# Side-chain preferences at an antibody interface with YjaB

YjaB is a putative N-acetyltransferase from bacteria. The site considered here spans helices, strands and adjoining loops, and presents a mixture of aromatic, aliphatic and polar side chains to an antibody Fv.

Target sequence: MIRKFETRDTESIVDVWLSASKLAHPFLSDSFLKKETDNVRNLYLPNAETWVADVDGSVVGFIALLGNEVGGLFVDPHFHGRKLGKALVDQAVSLHGLIELEVFKHNKIGRKFYARYGFEKISEGYNDMSEQFVLRLRYSA

Starting Fv: VH: QITLKESGPTLVKPTQTLTLTCTFSGFSKSPFGSLESWIRQPPGKALEWLASIVFANAKVYNPSLKSRLTVTKDTSKNQVVLTMTNMDPVDTATYYCARIDTTGLPYWGQGTLVTVSS VL: DIQMTQSPSSLSTSVGDRVTITCRASQDINNKLAWYQQKPGKAPKLLIYDASKLESGVASRFSGSGSGTDFTFTISSLQPEDVATYFCQQYNTILLTFGQGTKLEIK

Folding the sequences together gives this model.
Amino acid sequence: MIRKFETRDTESIVDVWLSASKLAHPFLSDSFLKKETDNVRNLYLPNAETWVADVDGSVVGFIALLGNEVGGLFVDPHFHGRKLGKALVDQAVSLHGLIELEVFKHNKIGRKFYARYGFEKISEGYNDMSEQFVLRLRYSA
Amino acid sequence: QITLKESGPTLVKPTQTLTLTCTFSGFSKSPFGSLESWIRQPPGKALEWLASIVFANAKVYNPSLKSRLTVTKDTSKNQVVLTMTNMDPVDTATYYCARIDTTGLPYWGQGTLVTVSS
Amino acid sequence: DIQMTQSPSSLSTSVGDRVTITCRASQDINNKLAWYQQKPGKAPKLLIYDASKLESGVASRFSGSGSGTDFTFTISSLQPEDVATYFCQQYNTILLTFGQGTKLEIK
């Protein structure tokens, strides 16, 4: 179910990322999402530790990390409620022990998930580059 | 308007720790973040990448210098801070901060010359 | 680490001449190669990205070509203001690497 990313998964990951991002971040423009899709495909994925949720041969979720920093956690909205987000985070925690991430303050779905998982808020701030309020979260095993 | 500016000491003695600050503004940033990098150039020599912040706060270091480098980010001040320990005269260089995107490094600070001398 | 080997290390030529600089990557970099111009005392300026795409506002006499591991930067007709050092750089990985540079002078 949870397995390591392979290069052939790239377009499936981009599709999951777009679907989840439009749901969680409706305020992001199409031009921003297009540029960020290119960054995900060509810059972040080749350089990140990525694990995928594979359901019957389909990649429906992923978690991307560098060290103990989670750069992204995304699950296809049609597959919500199957604990795939938990399974992906469990994999990251098993490998790193302590993980950290940022989440937009307005991302209610993500914040509820991280709170239920047991992440603690360690700071809050306005990020000029994203033009959003963000929360810094930490989980220690 | 997009800006990056380096600040810190211009003269450091051998064995001391260098601390440089990059202040940035005017960038739009994704949920994945962007890459802010430190790059140096000794006088008359090649550019050498030192470290980057990836995603919100992941740190990536040049392997040959990793034991001497620390990069931290202060999101509330839009600052990325580079710390380099045990400075030596061979570390005399212009230090740049820059931002990576899918077109390479389109944005650079003006650079700051750091001289390591007794 | 991806090694970038640039040649020549220096070049002296005449105004109006065609200038060619080469860059070789130690592995395929998916055309994620940039060329920069650096004038004395200034930060590098991006000229070419994705091996062959001209950055906005850059003169059309500058061009890039190549793929895989072998890349070429060209100035079709050298102008006096083109005296500078030129660098290639790969950004296929976040472990950024630069060529050692080519110092271009006018005879």

All structures and outcomes were computed rather than measured, so every effect on binding is a prediction. Residues are numbered sequentially along each chain, without an antibody numbering scheme. Each variant was made from, and compared with, the parent sequence, meaning the best design up to that point.

## CDR-H2 and CDR-H3

The first variant changed heavy-chain Phe55 to Leu in CDR-H2. The phenylalanine had lain against target Tyr44, Ala48, Leu65, Leu66, Glu69 and Gly71. Predicted affinity fell sharply, and the parent sequence was kept. The variant could not be placed reliably on the target, so its contacts are unknown, but leucine may have been too small to replace the broad ring.

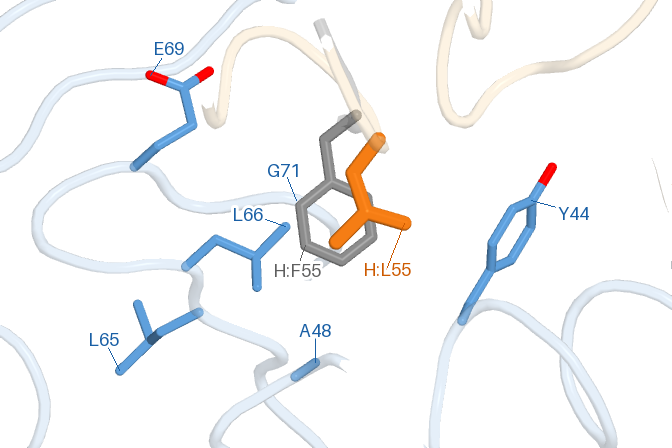
Heavy-chain Phe55 to Leu, with the old side chain in gray, the new one in orange, and target residues including Tyr44, Leu65 and Leu66 in blue. Throughout, dashed lines are the polar contacts of just the one model drawn; the discussion ignores those that don't recur across predictions.

In CDR-H3, heavy-chain Thr102 to Ser replaced a residue that only grazed target Asp38 and Asn39. This variant was far superior by the score and became the parent sequence. The serine rested against Asp38 and hydrogen-bonded to Asn39 through both backbone and side chain, while heavy-chain Pro31 gained contact with target Leu33. Removing the threonine methyl group probably let the hydroxyl approach the helix more closely.

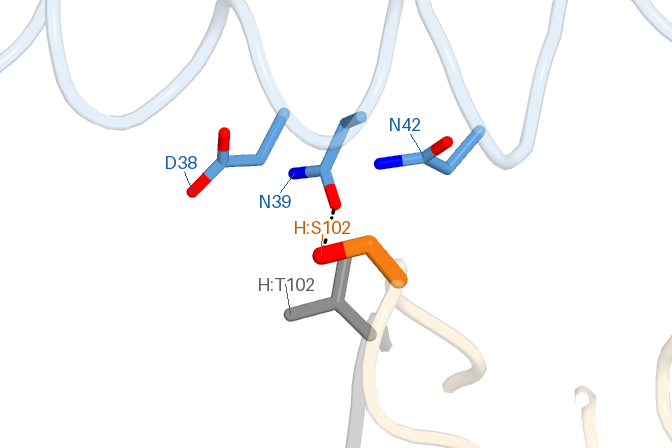
Heavy-chain Thr102 to Ser, beside target Asp38, Asn39 and Asn42.

## CDR-H1 and its neighboring loops

The next variant combined heavy-chain Leu35 to Gly with light-chain Asn92 to Ser. The leucine had lightly touched target Leu43 and Tyr44, and the asparagine had brushed target Asn47. Predicted affinity fell steeply, and neither swap was retained. Neither new residue held a steady contact, and heavy-chain Pro31 lost target His25, Leu28 and Leu33. Glycine may have loosened CDR-H1, although the effects of the two swaps cannot be separated.

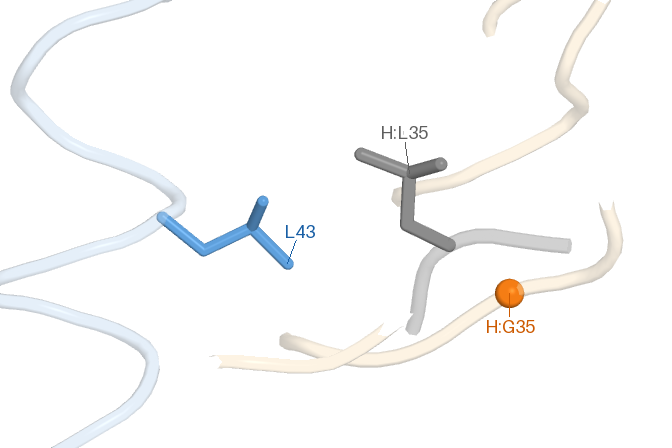
Heavy-chain Leu35 to Gly, beside target Leu43.

Heavy-chain Phe32 to Gln altered a residue enclosed by target Trp17, Val40, Tyr44, Phe62, Ala64, Gly71, Gly72 and Phe74. The variant was inferior by the score and was set aside. Glutamine made only marginal contact with Gly71 and Phe74, and heavy-chain Pro31 lost target Trp17 and Leu33. A polar amide was probably a poor substitute for a ring in this largely nonpolar pocket.

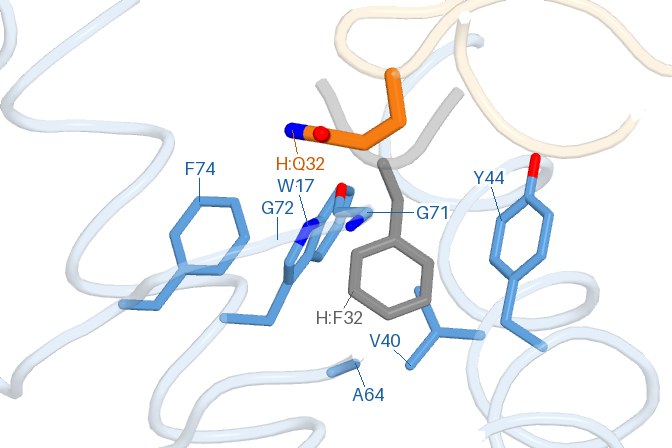
Heavy-chain Phe32 to Gln, among target residues including Trp17, Val40, Tyr44 and Phe74.

Heavy-chain Ser28 to Leu changed a residue lying against target Phe32. Predicted affinity rose, and the swap was carried forward. Leucine kept that contact and also reached target Met129 and Ser130. Its larger nonpolar surface apparently bridged the helix and loop, outweighing contacts lost by heavy-chain Pro31 and Thr75.

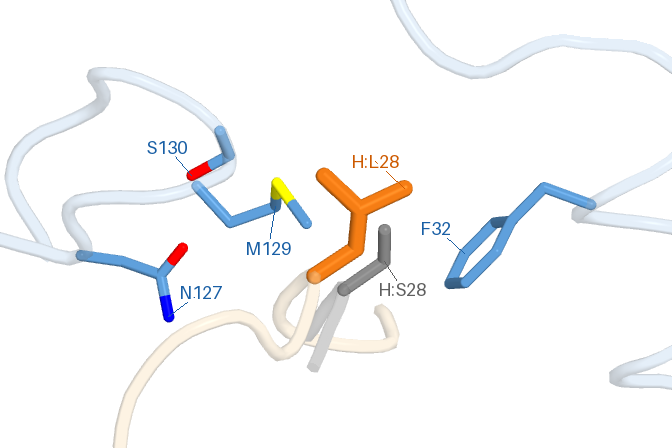
Heavy-chain Ser28 to Leu, with target Phe32, Asn127, Met129 and Ser130.

Nearby, heavy-chain Gly26 to Ala added a methyl group where glycine had scarcely reached target Met129. Predicted affinity fell, so glycine stayed. Alanine made no firmer contact, and heavy-chain Leu28 lost its own contact with Met129. The loop may need a backbone shape that glycine adopts more easily.

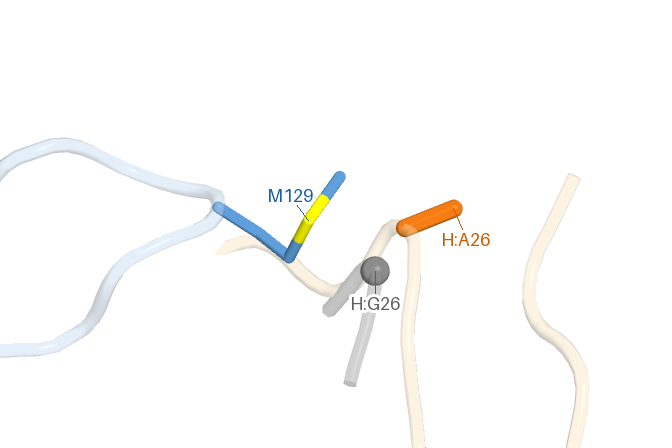
Heavy-chain Gly26 to Ala, near target Met129.

Heavy-chain Phe27 to Lys was then paired with heavy-chain Ser102 to Arg. The phenylalanine had skimmed target Asn127 and Met129, whereas the serine had touched target Asp38 and hydrogen-bonded to Asn39. The pair proved far inferior by the score and was dropped. Lysine formed a salt bridge with target Glu131 and a backbone hydrogen bond with Met129. Arginine kept the backbone bond to Asn39 but lost the side-chain bond and the Asp38 contact. Heavy-chain Asp101 also came close to the like-charged target Glu36. Those losses and this repulsion may have outweighed the gains, though neither swap was tested alone.

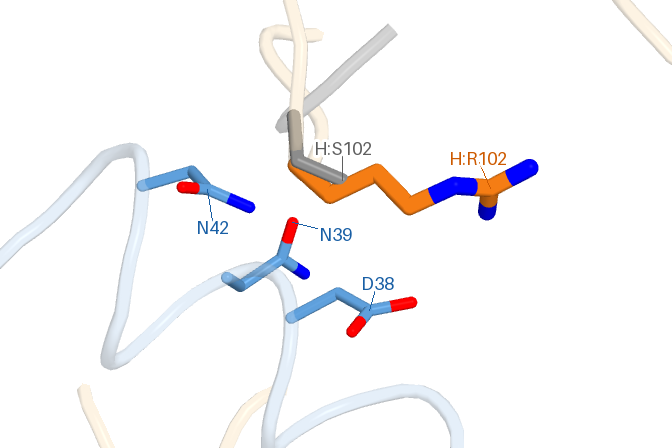
Heavy-chain Ser102 to Arg, with target Asp38, Asn39 and Asn42.

Heavy-chain Gly33 to Arg placed a long side chain on a residue whose backbone had hydrogen-bonded to target Tyr44. Predicted affinity fell, leaving the parent sequence unchanged. Arginine formed a salt bridge with target Glu36 and a hydrogen bond to the target Gly71 backbone. However, the Fv shifted, the Tyr44 bond disappeared, and heavy-chain Lys29 lost its salt bridge with target Glu102. Making room for arginine probably cost more than its new bonds returned.

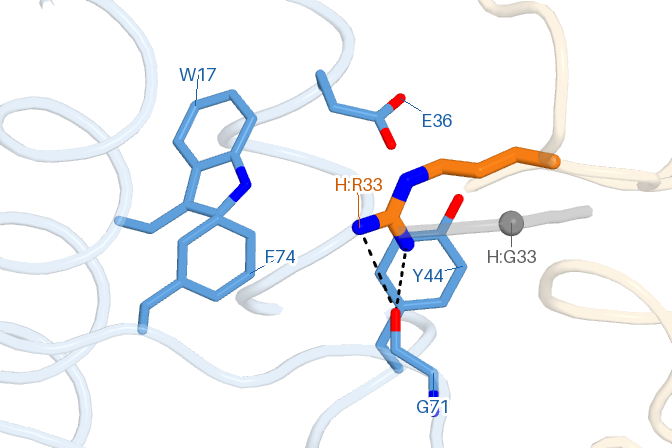
Heavy-chain Gly33 to Arg, among target residues including Glu36, Tyr44 and Gly71.

Another variant joined heavy-chain Lys29 to Tyr with heavy-chain Ile100 to Leu. Besides pairing with target Glu102, the lysine had contacted target Phe104, Asn127 and Val134, while the isoleucine had just reached target Leu43. The variant was superior by the score, and both swaps entered the parent sequence. Tyrosine lay against target His25, Phe104, Met129 and Ser130, and leucine settled onto Leu43. Better nonpolar packing plausibly compensated for the lost salt bridge, but the credit belongs to the pair.

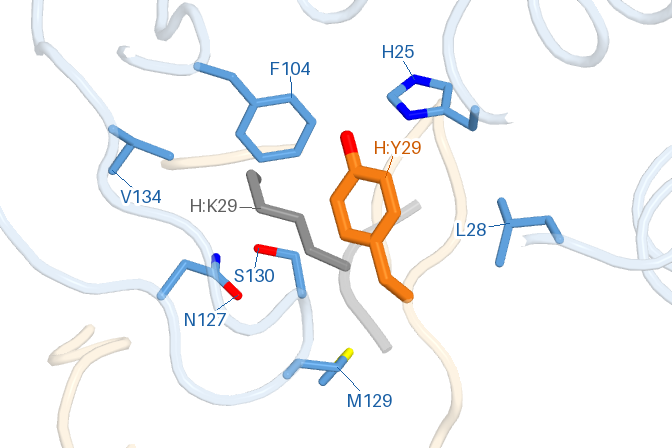
Heavy-chain Lys29 to Tyr, with target residues including His25, Phe104, Met129 and Ser130.

## Contacts along the target strands and adjacent helix

In CDR-H2, heavy-chain Asn57 to Leu accompanied heavy-chain Ala58 to Ser. The asparagine had touched target Arg136 and made a backbone hydrogen bond to target Glu69, and the alanine had rested on target Leu66 and Glu69. Predicted affinity fell markedly, and both swaps were discarded. Leucine still met Arg136 and serine bonded to the Leu66 backbone, but neither engaged Glu69. Losing that hold, together with CDR-H1 contacts to target Trp17, Ser21 and Glu36, may explain the combined result.

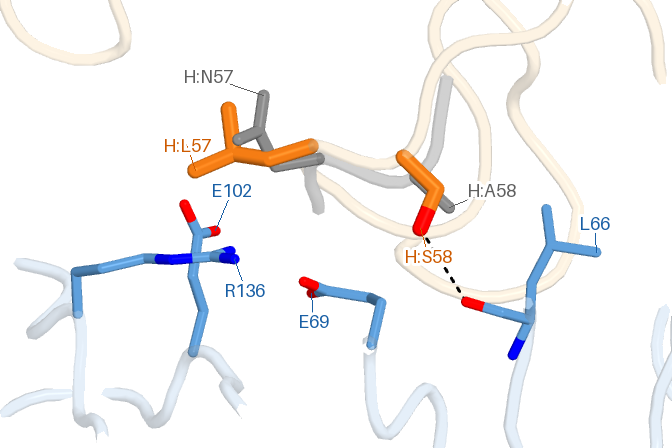
Heavy-chain Asn57 to Leu and Ala58 to Ser, with target Leu66, Glu69, Glu102 and Arg136.

Heavy-chain Tyr29 to Phe was tested with heavy-chain Asn57 to Lys. The tyrosine had contacted target His25, Phe104, Met129 and Ser130, and the asparagine had engaged target Glu69 and Arg136. Predicted affinity was essentially unchanged, and the parent sequence stood. Both new residues preserved those contacts, with phenylalanine adding target Leu28 and lysine adding a salt bridge to target Glu102. Unless opposing effects cancelled, neither the tyrosine hydroxyl nor the new charge pair mattered much.

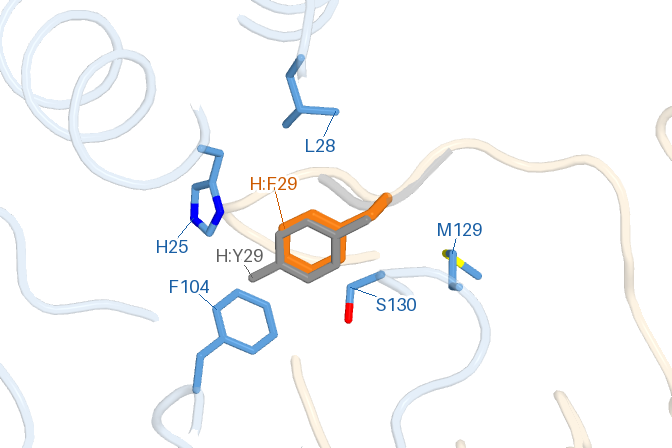
Heavy-chain Tyr29 to Phe, with target His25, Leu28, Phe104, Met129 and Ser130.

Heavy-chain Ser34 to Val came together with heavy-chain Ser102 to Gly. The former serine had made a backbone hydrogen bond to target Tyr44, and the latter had engaged target Asp38 and Asn39. By the score this variant was far inferior, and it was not kept. Valine touched target Met129 instead of Tyr44, while glycine retained only the backbone bond to Asn39. The loss of hydrogen bonding at either position could have contributed.

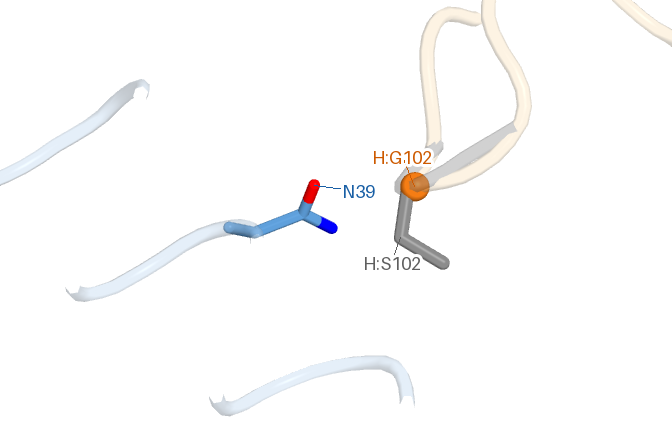
Heavy-chain Ser102 to Gly near target Asn39, with the old binder laid onto the new pose.

Heavy-chain Leu35 to Ile was combined with light-chain Ile94 to Leu. The original leucine had contacted target Leu43, and the original isoleucine had touched target Asn47 and bonded to it through its backbone. Predicted affinity rose, and both swaps were adopted. Heavy-chain Ile35 reached target Tyr44 as well as Leu43, whereas light-chain Leu94 stayed against Asn47 without the hydrogen bond. Heavy-chain Pro31 and Phe32 gained target Phe74, although contacts with target Met129 were lost. Together, the swaps may have seated CDR-H1 better in the pocket.

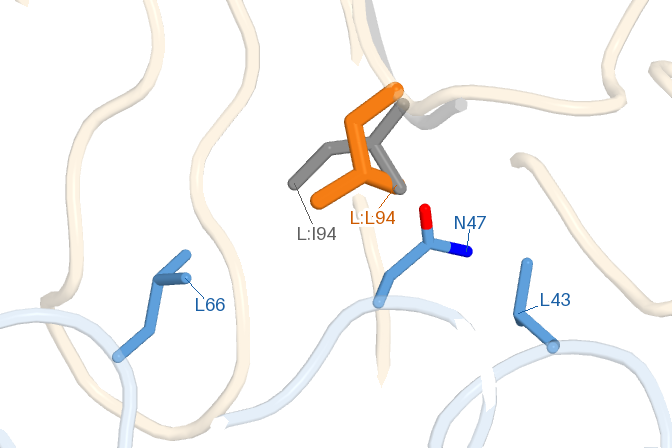
Light-chain Ile94 to Leu, with target Leu43, Asn47 and Leu66.

Heavy-chain Phe55 to Asn was paired with light-chain Asn92 to Gln. The ring had covered target Tyr44, Leu65, Leu66 and Gly71, while the light-chain asparagine had grazed target Asn47. Predicted affinity fell a long way, and the swaps were rejected. The Fv shifted, heavy-chain Asn55 hydrogen-bonded to target Glu69, and heavy-chain Pro31 lost target Ser21, His25 and Leu28. The glutamine remained peripheral. Loss of the ring was the likelier cause, since leucine at that position had been very costly by itself.

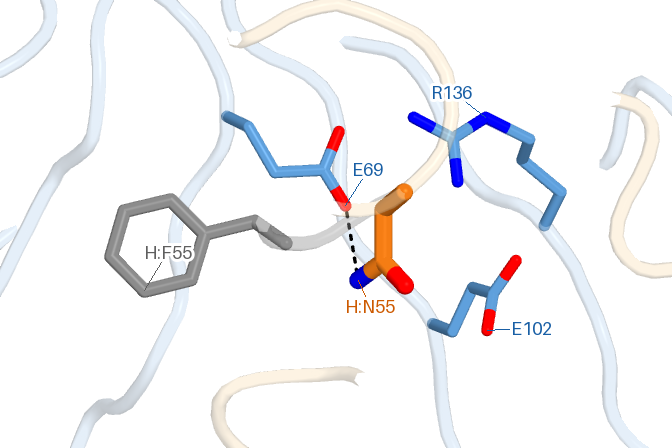
Heavy-chain Phe55 to Asn near target Glu69, Glu102 and Arg136, with the old binder laid onto the new pose.

## The interface as a whole

The best design carried heavy-chain Ser28 to Leu, Lys29 to Tyr, Leu35 to Ile, Ile100 to Leu and Thr102 to Ser, plus light-chain Ile94 to Leu. It was far superior to the start by the score, and its interface was modelled with confidence.

Final Fv: VH: QITLKESGPTLVKPTQTLTLTCTFSGFLYSPFGSIESWIRQPPGKALEWLASIVFANAKVYNPSLKSRLTVTKDTSKNQVVLTMTNMDPVDTATYYCARLDSTGLPYWGQGTLVTVSS VL: DIQMTQSPSSLSTSVGDRVTITCRASQDINNKLAWYQQKPGKAPKLLIYDASKLESGVASRFSGSGSGTDFTFTISSLQPEDVATYFCQQYNTLLLTFGQGTKLEIK

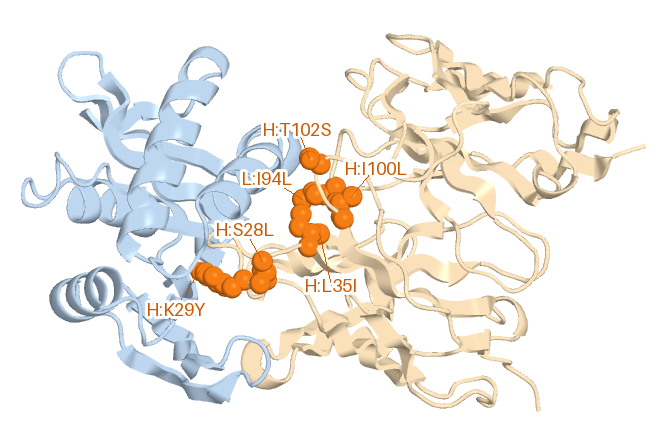
The final complex, with the target in pale blue, the binder in pale orange, and side chains that differ from the start as orange spheres.

The predictions favor aromatic rings at heavy-chain positions 32 and 55, the first filling the pocket around target Val40, Tyr44 and Phe74, and the second covering target Leu65 and Leu66. They also favor serine at heavy-chain 102, where a small, unbranched side chain can hydrogen-bond to target Asn39. Around these anchors, they prefer leucine at heavy-chain 28 and, on the evidence of paired swaps, an aromatic residue at heavy-chain 29 and branched aliphatic residues at heavy-chain 35 and 100 and light-chain 94.

The predictions further favor keeping glycine at heavy-chain 26 and 33 and preserving the backbone hydrogen bonds to target Tyr44 and Glu69. They argue against smaller or polar replacements for the aromatic anchors, and against adding a salt bridge at the expense of existing packing and hydrogen bonds.